# Designing a minibinder against a Cro/CI family transcriptional regulator

Our target is a Cro/CI family transcriptional regulator from Enterobacterales.

Target sequence: MLTTDAVKFFGSKTKLAQAADVSQSAVSTWIKNGFIPAGSAALLASRSFGALNFDEAFYQRVKAERLVKRKTKSKGKLSHDNQSPAR

Starting binder: SMIEAGMGVIRGLMPLIRGLRSRLYKAMQLFLAFSSRLVREGATPDEREERRRVFENLVSAALFILKQNQ

Every structure and outcome here is a computed prediction, and nothing has been measured.

## Round 1

We begin with two binder replacements, R to K at position 23 and L to R at position 63, and the complex is predicted to be far tighter. In helix 2, K23 gives up a hydrogen bond to the target's D21 backbone, but gains one to S40 and reaches L43. In helix 3, where leucine only grazed target E56, R63 forms a salt bridge. That charge pairing plausibly helps, though we cannot divide the credit. Both replacements enter our baseline, the best design so far.

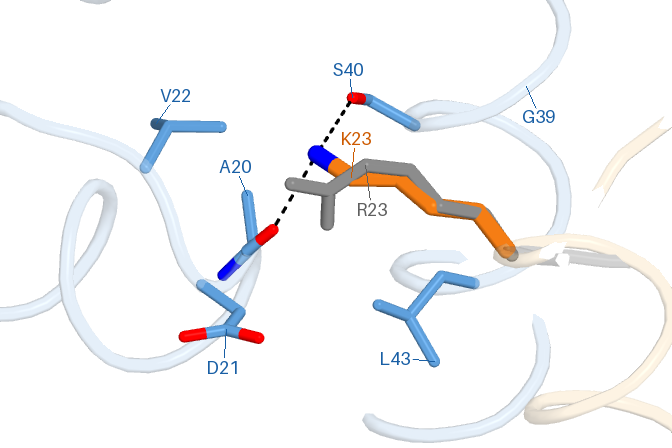
R to K at position 23, with the old side chain gray, the new one orange, and target A20, D21, G39, S40 and L43 blue. Each close-up shows one of several predicted models, with close polar atoms joined by dashes; the text counts only contacts that most of the models share.

## Round 2

For E to K at position 50, the predicted change in binding is an increase. Both side chains rest against target F49, so the contacts do not explain why reversing the charge helps. We carry K50 forward.

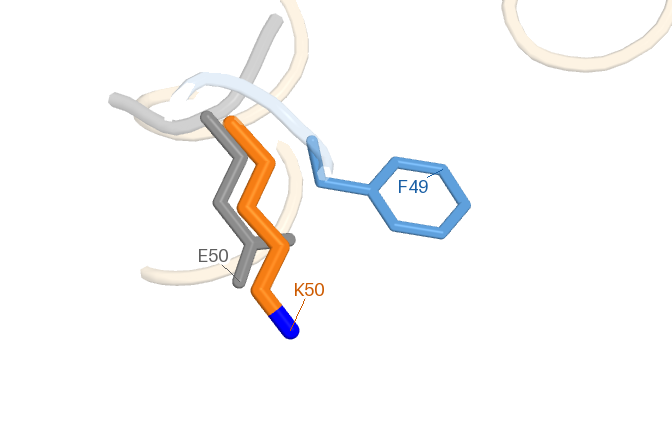
E to K at position 50, beside target F49.

## Round 3

As for F to M at position 64, modelled binding suffers badly. The phenylalanine touches target A38, F54, E56, Y59 and Q60. Methionine loses A38 and Q60, and elsewhere the binder's N57 and K67 lose their bonds to target N53 and E56, respectively. A slim, flexible chain probably fills this site less well than a flat ring. We keep F64.

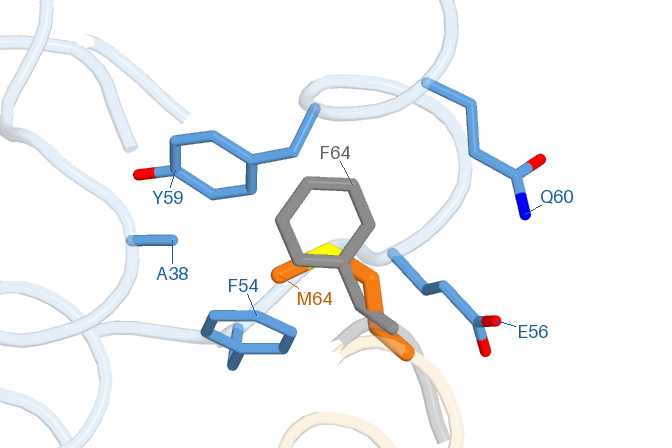
F to M at position 64, among target A38, F54, E56, Y59 and Q60.

## Round 4

With R to W at position 53 and F to Y at position 64, the complex is expected to be far looser than the baseline. W53 keeps target G50 and adds N53, while Y64 has the same partners as phenylalanine. Perhaps the added hydroxyl is costly to bury, but the contacts offer no clear cause, and either replacement could be responsible. Neither stays.

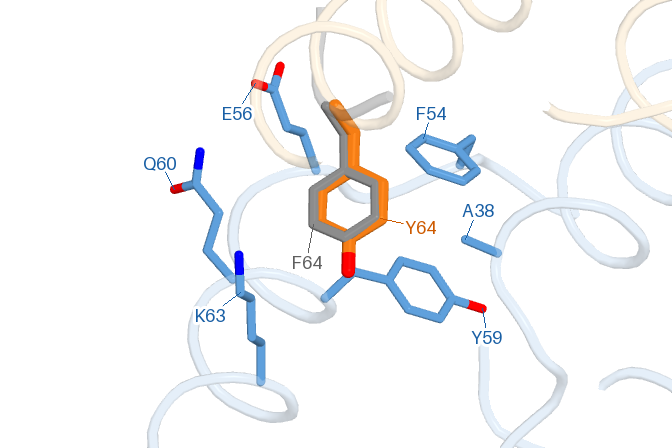
F to Y at position 64, among target A38, F54, E56, Y59, Q60 and K63.

## Round 5

Next comes R to D at position 21, and computed binding increases. This binder loop residue hardly meets the target: arginine skims A38, G39 and S40, and aspartate only G39. Nearby, binder K23 regains its hydrogen bond to the target's D21 backbone, giving up its S40 bond and L43 contact. The benefit may therefore be indirect, through the shape of the loop. The aspartate joins the baseline.

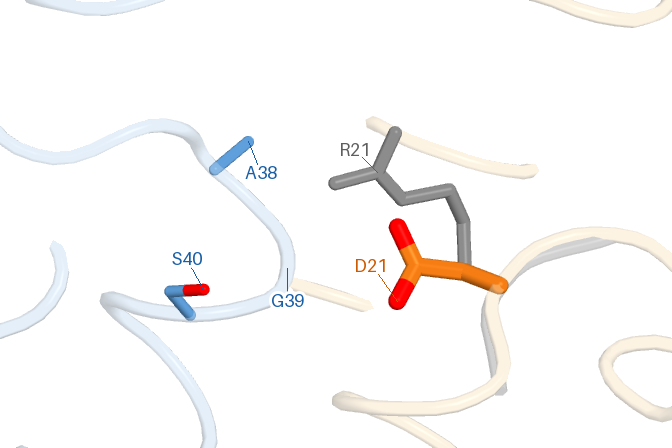
R to D at position 21, near target A38, G39 and S40.

## Round 6

Turning to V to N at position 54, predicted binding is essentially unaffected. Valine lies against target S46 and F49, whereas asparagine leaves F49 and hydrogen bonds to S46. The new polar bond may roughly repay the lost packing. The baseline keeps valine.

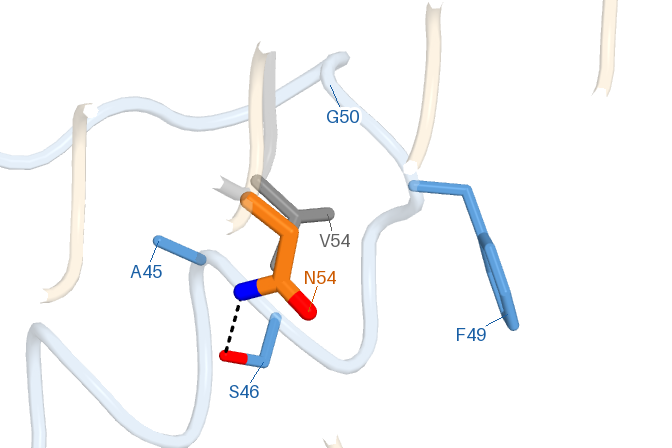
V to N at position 54, with target A45, S46, F49 and G50.

## Round 7

A binder bearing K to W at position 23 and A to L at position 61 is predicted to form a far looser complex. In the baseline, K23 bonds to the target backbone and little A61 sits against target F54. The variant cannot be placed reliably, so we have no new contacts to read. Crowding by either larger side chain is a reasonable guess, and we drop both.

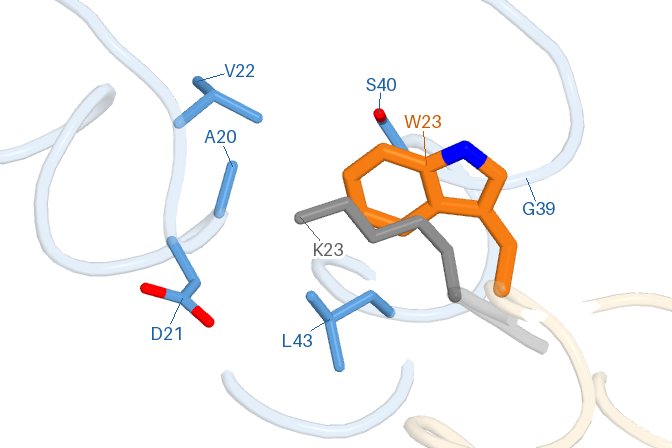
K to W at position 23, with target A20, D21, G39, S40 and L43.

## Round 8

For Q to K at position 68, the computed change in binding is negligible. Glutamine hydrogen bonds to target K63, while lysine barely reaches it, as we might expect of like charges. That bond seems dispensable, but the baseline retains Q68.

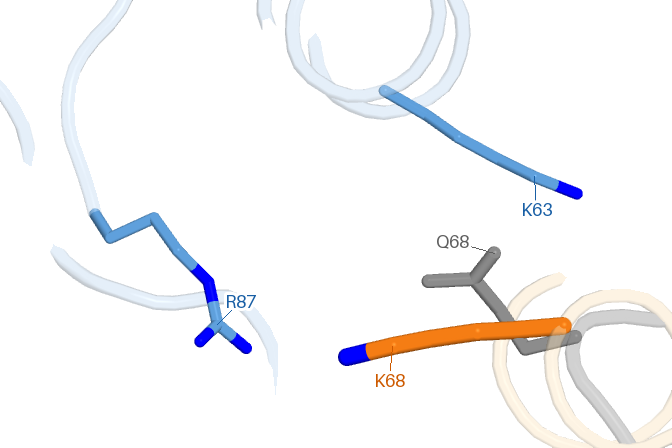
Q to K at position 68, with target K63 and R87.

## Round 9

When we make D to L at position 21, predicted binding suffers severely. Aspartate brushed target G39, and leucine finds no lasting partner. Binder K23 loses its bond to target D21 and its contact with S40, and binder A27 no longer packs against target L43. Since aspartate beats both arginine and leucine, it may help hold the loop in a useful shape. We keep it.

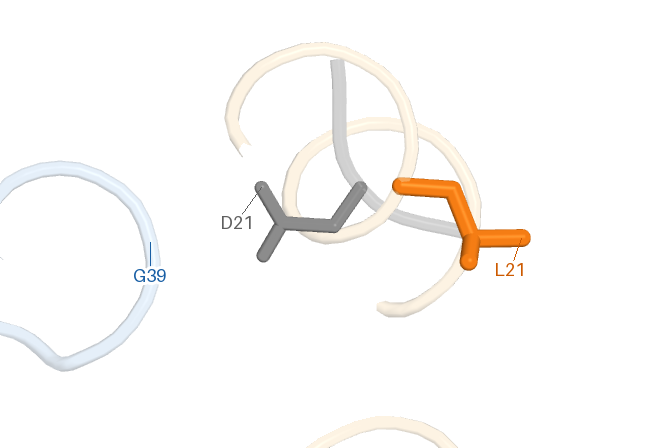
D to L at position 21, near target G39.

## Round 10

With V to Y at position 54 and Q to D at position 68, the modelled complex is looser. Y54 still meets target S46 and F49, and D68 forms a salt bridge with target K63, but binder L30 loses target R47. The bulky ring may shift the neighboring packing, although we cannot separate the two effects. Despite the new salt bridge, the baseline stands.

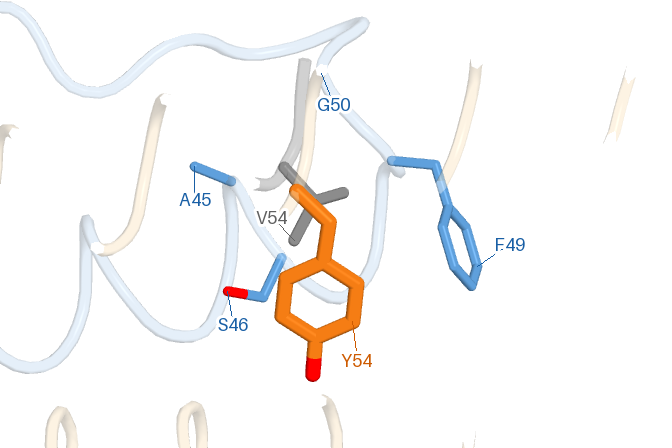
V to Y at position 54, with target A45, S46, F49 and G50.

## Round 11

R to H at position 63 brings no real change in predicted binding. Histidine stays against target E56, trading the salt bridge for a hydrogen bond, and binder S60 and F64 pick up contacts. A polar partner for E56 may be enough here. We stay with R63.

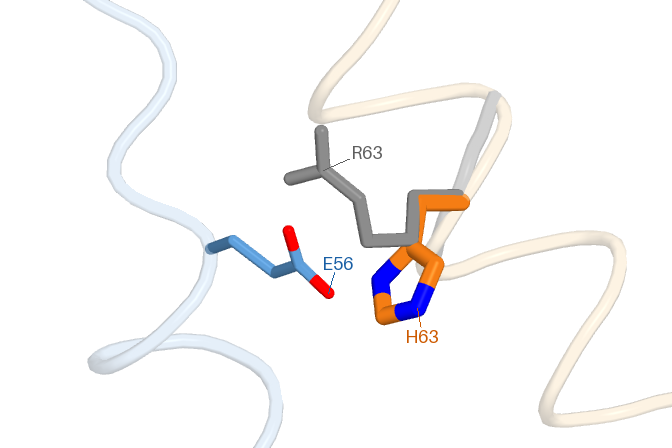
R to H at position 63, beside target E56.

## Round 12

In the case of V to S at position 54, computed binding suffers. Serine loses valine's packing against target S46 and only skims F49 and G50, while binder K50 also leaves F49. Unlike asparagine, serine makes no hydrogen bond to S46, which may be why it fares worse. Valine remains.

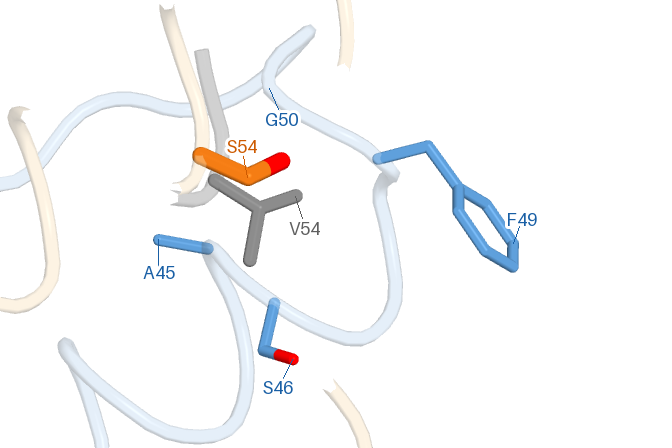
V to S at position 54, with target A45, S46, F49 and G50.

## Round 13

Combining N to D at position 57 with F to L at position 64 gives a complex predicted to be far looser. D57 keeps the bond to the target's F54 backbone, but loses the N53 bond and the A45 contact. L64 touches target E56 and Y59, leaving A38, F54 and Q60. Losing either the amide's hydrogen bond donor or the aromatic ring could be costly, and we take neither replacement.

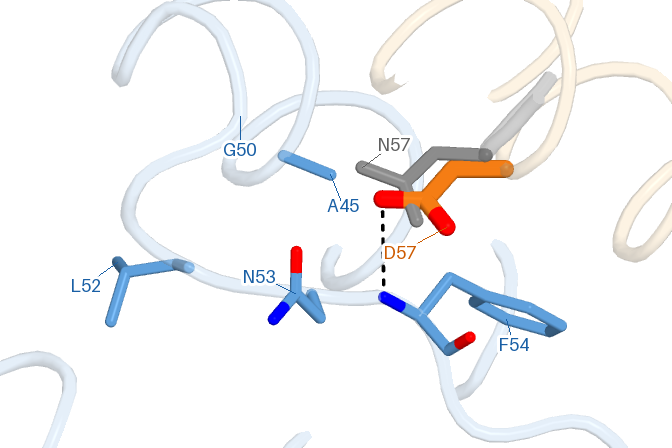
N to D at position 57, among target A45, G50, L52, N53 and F54.

## Round 14

For F to W at position 34, the expected change in binding is about nil. Both rings lie against target F49, and the larger one finds no further partner, which suggests that either aromatic will serve. F34 stays.

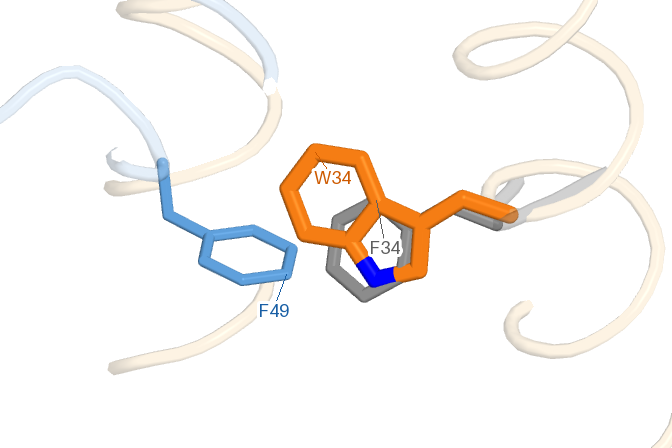
F to W at position 34, beside target F49.

## Round 15

As for A to S at position 27 with S to Q at position 60, modelled binding suffers greatly. S27 swaps alanine's packing against target L43 for a bond to its backbone. Binder Q60 reaches target F54 and E56, which serine barely met, and bonds to the E56 backbone. Meanwhile, binder K23 loses its bond to target D21, and binder L30 and R63 lose packing. The new hydrogen bonds perhaps fail to repay the contacts they disturb. We keep the baseline.

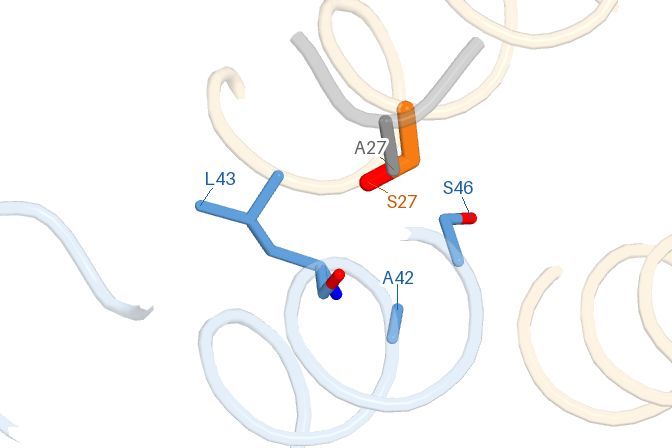
A to S at position 27, with target A42, L43 and S46.

## Round 16

With N to H at position 57 and A to L at position 61, the complex is expected to be far looser. Binder N57 and A61 both meet target F54 in the baseline, but this variant has no reliable placement. Both rounds containing L61 end this way, which hints that space there is tight, though leucine is never tested alone. Neither replacement is kept.

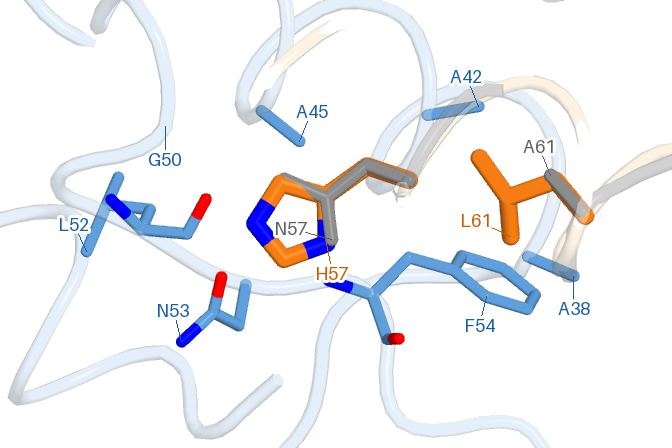
N to H at position 57 and A to L at position 61, laid onto the baseline's pose near target A38, A42, A45, N53 and F54.

## What this target wants

Our best design carries D21, K23, K50 and R63, and is predicted to bind far better than the start, with a confidently modelled interface.

Final binder: SMIEAGMGVIRGLMPLIRGLDSKLYKAMQLFLAFSSRLVREGATPDEREKRRRVFENLVSAARFILKQNQ

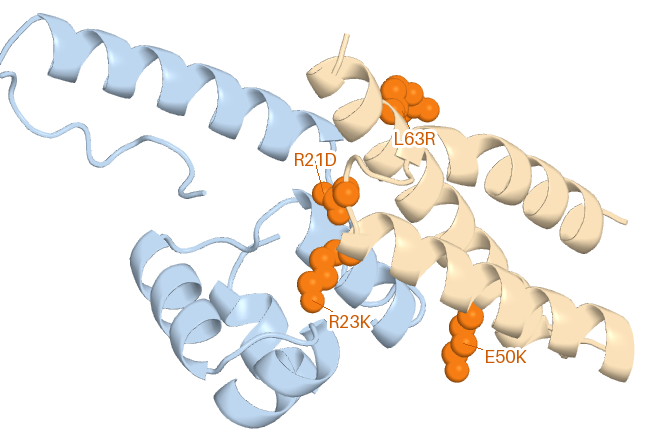
The final complex, with the target pale blue, the binder pale orange, and side chains that differ from the start as orange spheres.

So what do the predictions favor? Binder helix 3 carries most of the interface. They favor phenylalanine at 64, spanning target A38, F54, Y59 and Q60, and a compact side chain at 54 that packs or hydrogen bonds against target S46. On evidence from paired replacements only, they also favor asparagine at 57 and a small alanine at 61. Target E56 pairs with binder R63 and K67, with histidine tolerated at 63.

In helix 2, the favored design has lysine at 23 reaching the target backbone, alanine at 27 against target L43, and an aromatic at 34 against target F49. Aspartate at binder position 21 and lysine at 50 each improve predicted binding without adding contacts of their own.

The predictions argue against methionine at 64, serine at 54 and leucine at 21, and less directly against bulk at 61. They also caution us against trading established packing for an extra hydrogen bond or salt bridge.